Side-chain substitutions in a nanobody directed at an archaeal MoaD family protein

The target was a MoaD family protein from Archaea, with the sequence: MVRVKLFANFREIAGTRELEIDAESVEELLKKLEESYPEFSRLYEYAIVMVNGRSVDDFSVRLEKNDVVALLPPVSGG

The starting nanobody, numbered sequentially rather than by an antibody scheme, was: QVQLQESGGGLVQPGGSLRLSCAASGTTIEYRGMGWYRQAPGKERELVASINLLGKIEYAESVEGRFTISRDNVKNTLYLQMNSLKPEDTAMYYCRDVRTDSWGQGTQVTVSS

Computed backbone of the complex, before any changes:
């Protein structure tokens, strides 16, 4: 299981700040979240994705058990 | 620094086709939210088509079925295929990288008989 931390509008839409999900890559994780929360698709236009505290731009990156993935908006409101 | 360069605009007759290109540098475009916007004289800039970081695509209702957004990750280029062009599509077309709010200089599309 991978831990997911949800910030700002992600948290508001999901109704939680944290959840666990079974996914082998960032891309798979984001797709599963979109299936559960269709409104995430709009946020995926500008989202920042972090894995274990580091920003990730390649979503084919493999995830391992107990990895922490954070979904954040850009720093300033826009 | 993200830089975006549009090309492919021009003058075309109604019913014609054009393909716009947006070459990006300073970032890869794979897994990024990007879009095409347009602005006609005296009007506000409007979204034409967007692609999110997972590749999910949205189109403005006025262009759906006629325009196709795509990207070539090898060439690091975003495309807009515009078919069945109408005079109402006349505008300056801009490419945008949403995360950084970076814009190209624009390319003019004019549809006139």
């Amino acid at each position: 299981m991978v831990r997911v931390k949800l910030f700002a509008n992600f948290r508001e839409i999901a109704g939680t700040r944290e959840l666990e999900i079974d996914a082998e890559s960032v891309e798979e994780l984001l797709k599963k979240l979109e299936e559960s929360y269709p409104e995430f698709s709009r946020l995926y236009e500008y989202a920042i994705v972090m894995v274990n505290g580091r920003s990730v731009d390649d979503f084919s990156v493999r995830l391992e058990k107990n990895d922490v993935v954070a979904l954040l908006p850009p720093v300033s409101g826009g | 620094q993200v830089q975006l360069q549009e090309s492919g605009g021009g003058l075309v007759q109604p019913g014609g086709s054009l393909r716009l290109s947006c070459a990006a540098s300073g970032t890869t475009i794979e897994y990024r939210g990007m879009g095409w916007y347009r602005q006609a004289p005296g009007k506000e800039r409007e979204l034409v088509a967007s692609i999110n970081l997972l590749g999910k695509i949205e189109y403005a209702e006025s262009v759906e079925g006629r325009f196709t957004i795509s990207r070539d990750n090898v060439k690091n280029t975003l495309y807009l295929q515009m078919n069945s062009l109408k005079p109402e599509d006349t505008a300056m077309y801009y490419c945008r990288d949403v995360r950084t709010d970076s814009w190209g200089q624009g390319t003019q599309v004019t549809v006139s008989s």

All structures and changes in binding described here were computed rather than measured.

The first variant combined G33D, N52T, L53Y and K56D in the binder and was predicted to be strongly unfavorable. In the starting design, N52 had hydrogen-bonded to the backbone of target S41, L53 had rested against target Y44, A47 and F59, and K56 had formed a salt bridge with target E34. The variant could not be placed reliably. New aspartates near target E34 and E45 may have been repelled, although no single substitution could be blamed.

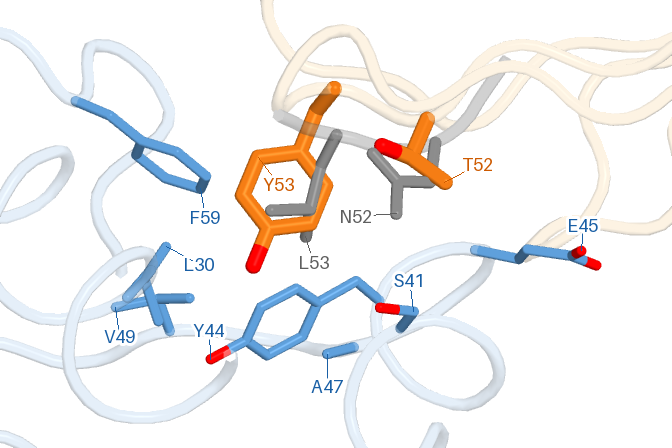
L53Y and N52T overlaid on the parent pose near target S41, Y44, E45 and F59, with old side chains gray, new ones orange and target residues blue. In every panel, a dashed line is a polar contact in that particular model; only those that persist from model to model count as bonds in the text.

With E58Q, the binder was predicted to outperform the parent sequence. The glutamate, in CDR2, had lain close to the like charge of target E45, whereas the neutral glutamine only brushed that residue. The gain probably came from relieving repulsion, and E58Q was carried forward.

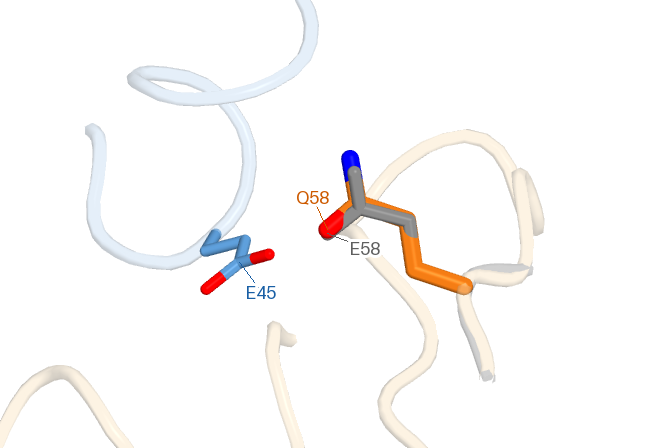
E58Q beside target E45.

Following E30R and T100S, the nanobody was expected to bind about as tightly as the parent sequence. Binder position 30 grazed target D57 with either charge, and position 100 made no lasting contact before or after. Neither substitution was kept.

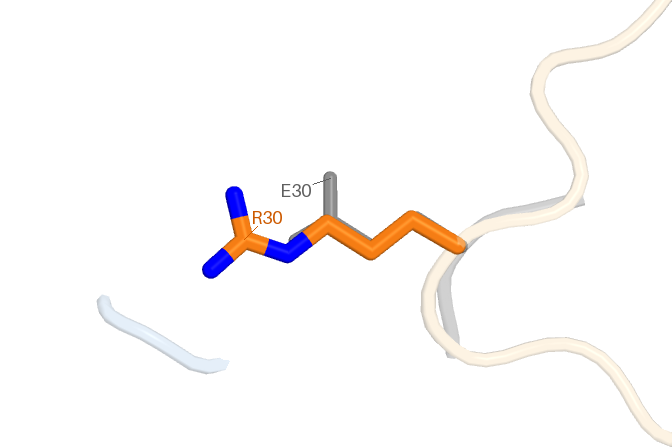
E30R, with no target residue near enough to be drawn.

As for E30H, predicted binding ended up much as before. Histidine, like glutamate, only skimmed target D57, which suggested that this CDR1 position lay at the rim of the interface. The parent sequence was unchanged.

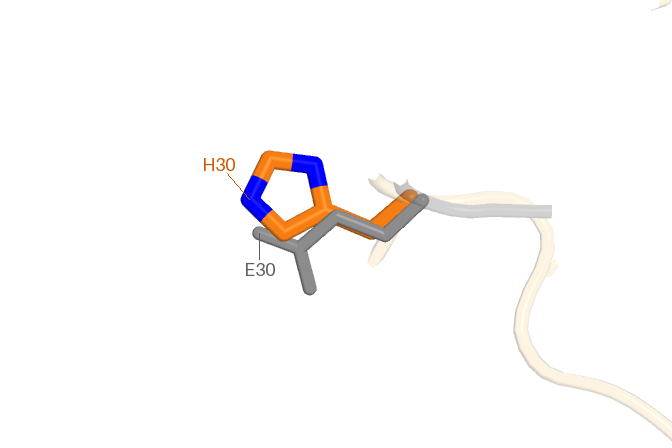
E30H, with no target residue within drawing range.

The computed effect of E30S, L53I, L54V and K56A together was to reduce binding sharply. In the parent, L54 had lain against target L30, K31 and Y44, while K56 had paired with target E34 and hydrogen-bonded to target S41. No dependable complex emerged. Shortening both side chains plausibly cost nonpolar and polar contacts at once, though their shares could not be separated.

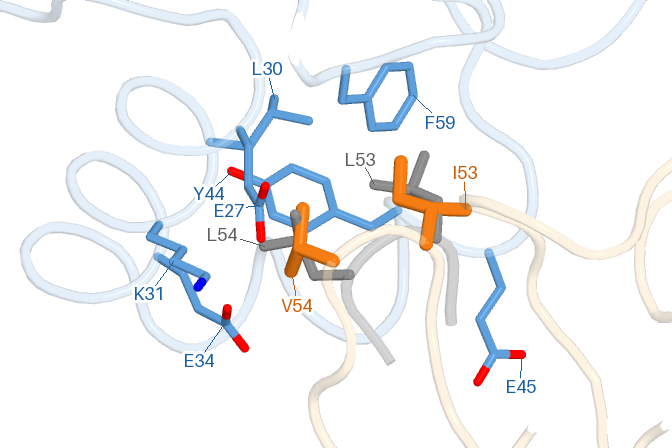
L54V and L53I among target L30, K31, Y44 and F59.

The calculations indicated that Y31W, G33A, S50I and L54G strongly disfavored complex formation. Binder Y31 had hydrogen-bonded to target E27 and leaned on target D58 and F59, and binder S50 had hydrogen-bonded to target E45. The variant had no well-defined position on the target, perhaps because it lacked both hydroxyl groups as well as the leucine side chain.

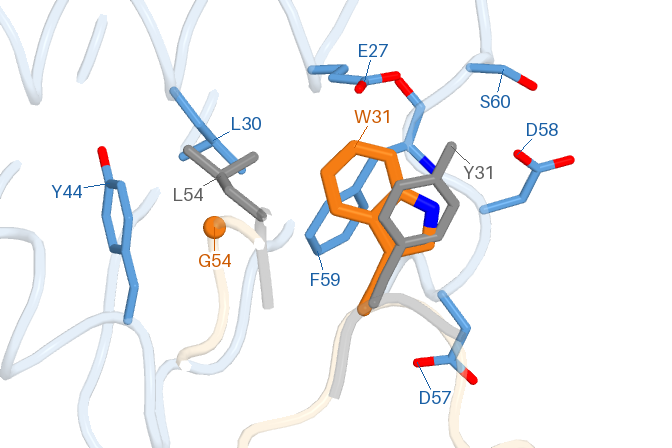
Y31W and L54G overlaid on the parent pose near target E27, L30, Y44 and F59.

K56Y alone was modelled as highly unfavorable. The lysine had engaged target E34 and S41, and with tyrosine there was no convincing binding mode. A rigid, uncharged ring cannot reproduce a salt bridge, so lost charge, added bulk or both may have been responsible.

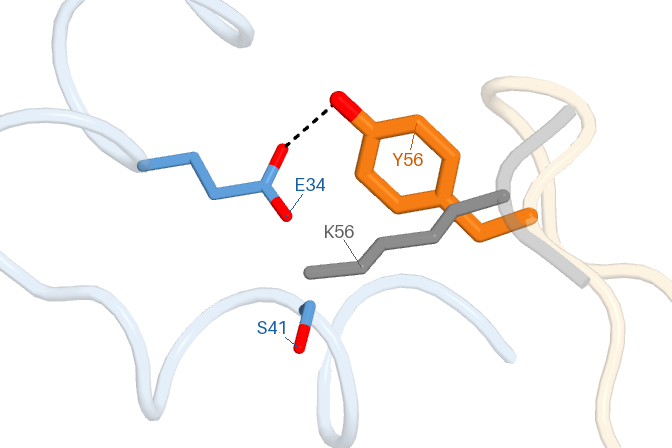
K56Y beside target E34 and S41.

A variant bearing Y31M, K56N, Q58K and R99D fell far below the parent sequence in predicted binding. It removed the groups that had bonded to target E27 and E34, and it replaced the CDR3 arginine lying against target Y46 with a short acid. Its orientation was uncertain, but an added carboxylate probably suited this largely acidic surface poorly.

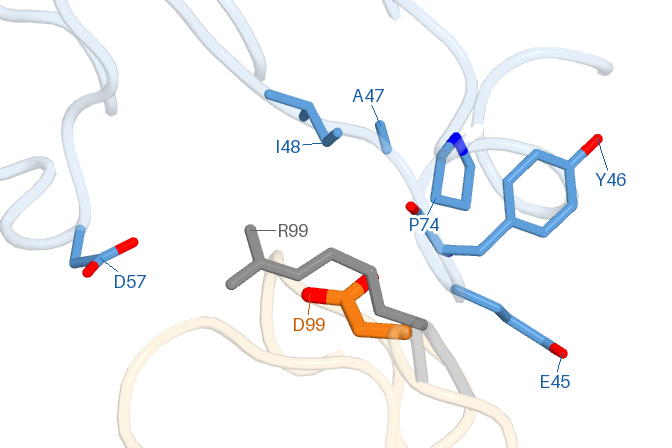
R99D overlaid on the parent pose near target E45, Y46, A47 and D57.

After E30R, Y31F, N52Q and L53Y, the nanobody was expected to bind far less tightly. Phenylalanine lacked the hydroxyl that had reached target E27, glutamine lengthened the side chain that had bonded to target S41, and tyrosine may have crowded target Y44 and F59. Without a trustworthy structure, these remained possibilities. E30R, tolerated earlier, was the least likely cause.

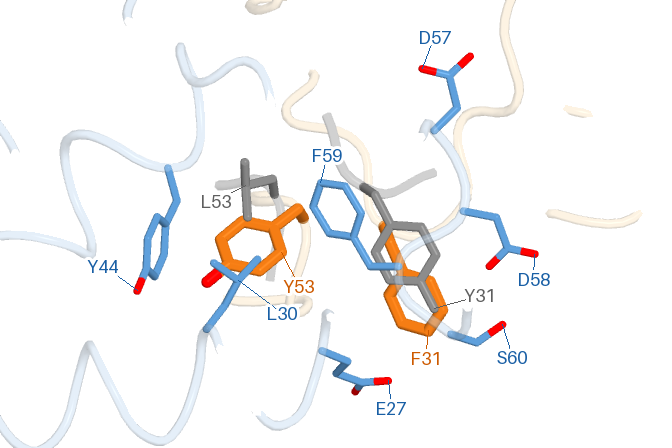
Y31F and L53Y near target E27, Y44, D58 and F59.

With N52L and T53 in place of L53 (L53T), the nanobody ended up binding better in the model. L52 gave up the hydrogen bond to the backbone of target S41 but still lay against target E45. T53 kept the contacts with target Y44 and F59, and traded a backbone hydrogen bond to target Y44 for backbone and side-chain bonds to target E45. Elsewhere, binder R99 gained a hydrogen bond to the backbone of target A47, while binder S50 lost its hydrogen bond to target E45 and binder V98 its packing there. The benefit seemed to come from a reorganization around this glutamate, and both substitutions entered the parent sequence.

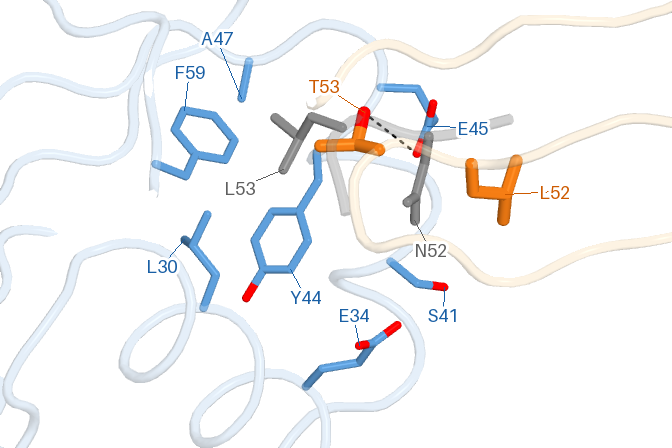
L53T and N52L near target S41, Y44, E45 and F59.

Relative to this new parent, G33S, L52G, T53I and V98P greatly reduced computed binding. Binder G33, L52 and T53 had all contacted target E45, and V98 had come to lie against target Y46. The variant could not be positioned with confidence. Removing the leucine and the threonine hydroxyl may have dismantled the site that held the glutamate, and proline may have distorted CDR3.

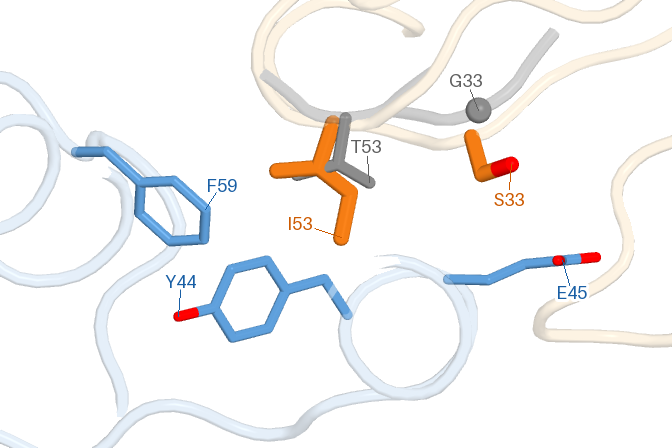
T53I and G33S beside target Y44, E45 and F59.

According to the calculations, Y31T with L52V strongly disfavored the complex. The tyrosine had spanned target E27, D58 and F59, and the leucine had reached target E45. No reliable arrangement was found, and the shorter, beta-branched replacements probably could not cover those distances.

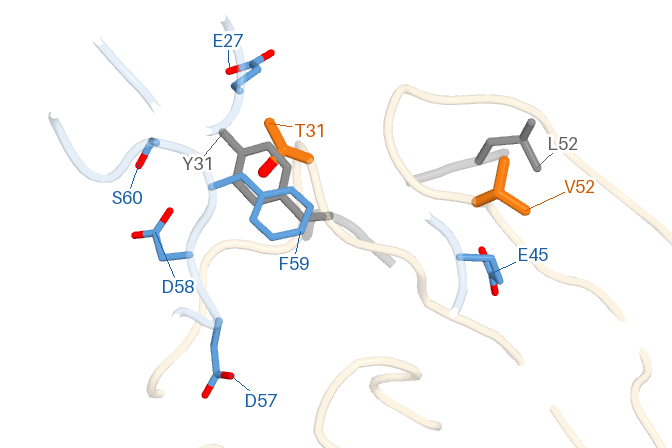
Y31T and L52V near target E27, E45, D58 and F59.

E30R on its own had essentially no predicted effect. A glancing contact with target D57 gave way to an equally faint one with target S60. Charge again seemed to matter little at this edge, and the substitution was not retained.

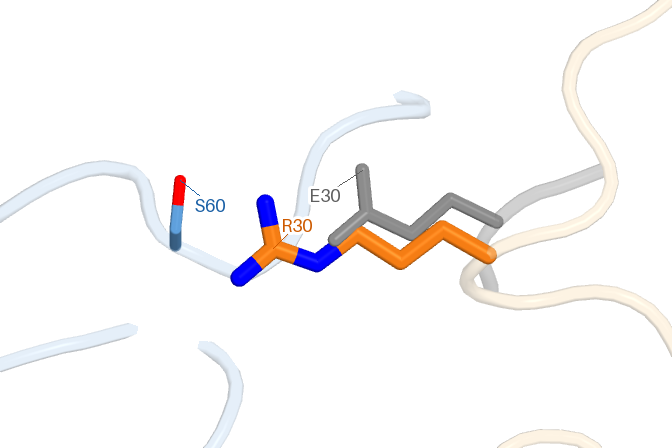
E30R beside target S60.

The variant carrying E30K, T53V, Q58E and V98T outperformed the parent sequence in the calculations. Valine, close to threonine in shape, lost the side-chain hydrogen bond to target E45 but kept the backbone one and fitted against target Y44, E45 and F59. Binder Q58 had made no steady contact, whereas the restored glutamate formed a salt bridge with target R42. A charge that had earlier seemed a liability thus found a partner in the altered interface. T98 stayed against target Y46, and K30 made no persistent contact. None of the four could be credited alone, and all were carried forward.

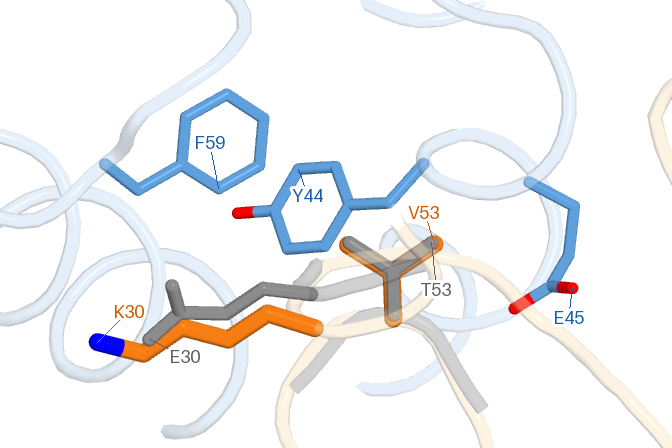
T53V and E30K, with target Y44, E45 and F59.

Following L54F, the nanobody was predicted to bind much less tightly. Phenylalanine kept the leucine's contacts with target L30, K31 and Y44 and added target E27 and F59, but binder V53 lost its backbone hydrogen bond to target E45. The larger ring may have pushed the loop out of register, touching more of the target while fitting it less well.

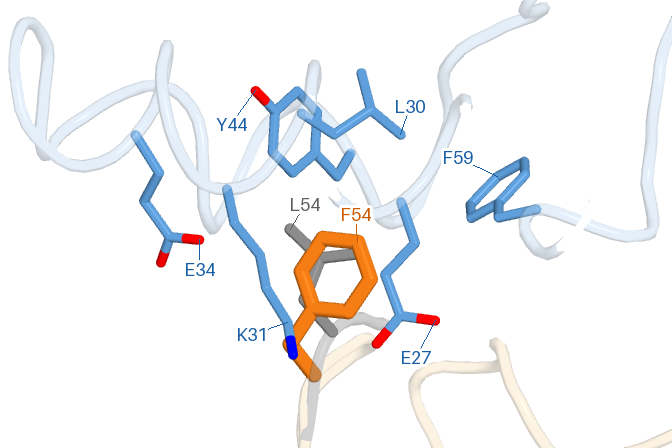
L54F among target E27, L30, K31, Y44 and F59.

As for T98L, modelled binding ended up far worse. Threonine had sat against target Y46, whereas leucine only grazed target E45 and Y46. Because valine had also made the contact, a compact, beta-branched shape appeared to matter more here than hydrophobicity.

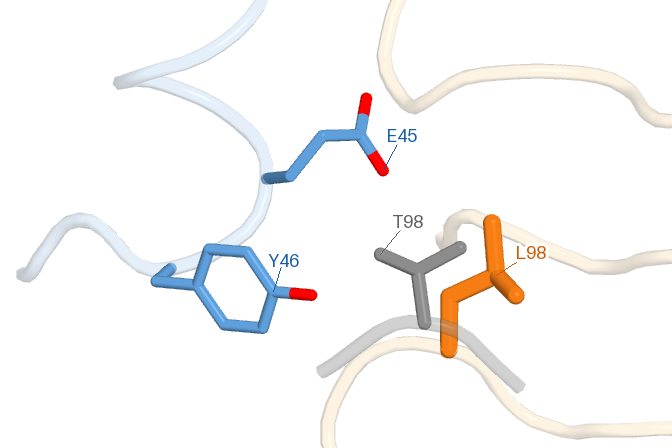
T98L beside target E45 and Y46.

The joint effect of V53Y and L54Y was a steep reduction in predicted binding. The two aliphatic residues had covered target L30, K31, Y44, E45 and F59, and the variant gave no credible complex. Adjacent aromatic rings were probably too large, in keeping with the result for L54F.

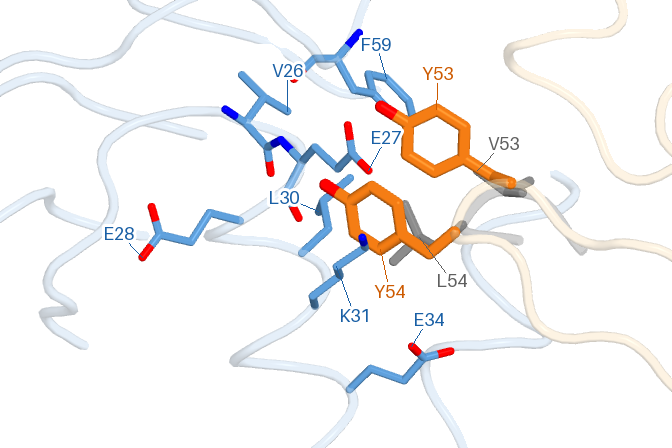
L54Y and V53Y overlaid on the parent pose near target E27, L30, K31 and F59.

The model indicated that G33R, V53G, L54E and T98S heavily disfavored association. The substitutions trimmed side chains that had met target Y44, F59 and Y46, put a charge where leucine had touched target L30, and added bulk near target E45. With no secure placement of the variant, any of these could have contributed.

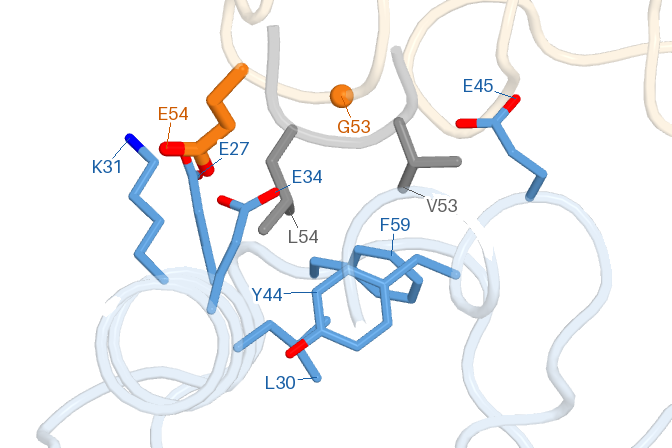
L54E and V53G overlaid on the parent pose near target L30, K31, Y44 and E45.

The best design therefore carried E30K, N52L, L53V and V98T, with position 58 returned to glutamate. It was predicted to bind far better than the starting nanobody, although its interface was modelled with only moderate confidence. Its sequence was: QVQLQESGGGLVQPGGSLRLSCAASGTTIKYRGMGWYRQAPGKERELVASILVLGKIEYAESVEGRFTISRDNVKNTLYLQMNSLKPEDTAMYYCRDTRTDSWGQGTQVTVSS

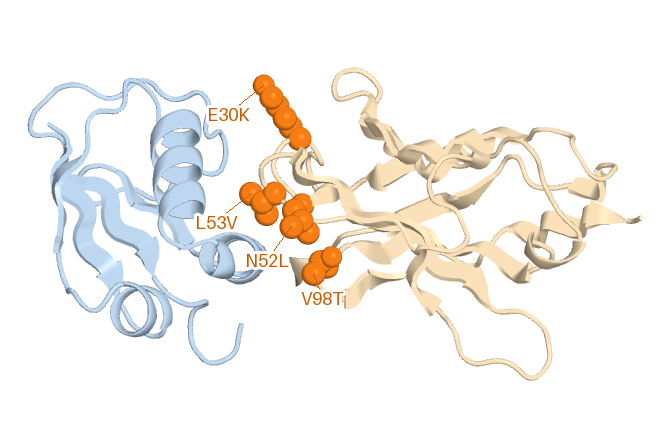
The final complex, with the target pale blue, the binder pale orange and side chains that differ from the start as orange spheres.

Overall, the predictions favored a binder with aliphatic CDR2 residues of modest size: leucine at 52 against target E45, a compact valine or threonine at 53 against target Y44 and F59 with its backbone bonded to target E45, and leucine at 54 against target L30, K31 and Y44. Around these, they favored tyrosine at 31 to reach target E27 and F59, a small beta-branched residue at 98 against target Y46, and arginine at 99 for target Y46 and the backbone of target A47. Several of these preferences rested only on combined substitutions.

The preferred charges depended on their surroundings. Glutamate at binder position 58 appeared suitable when paired with target R42 but not when close to target E45, and position 30 tolerated either sign. Lysine at 56 was best retained, although its early salt bridge was not among the final contacts. The predictions argued most directly against an aromatic ring at 54, tyrosine at 56 and leucine at 98.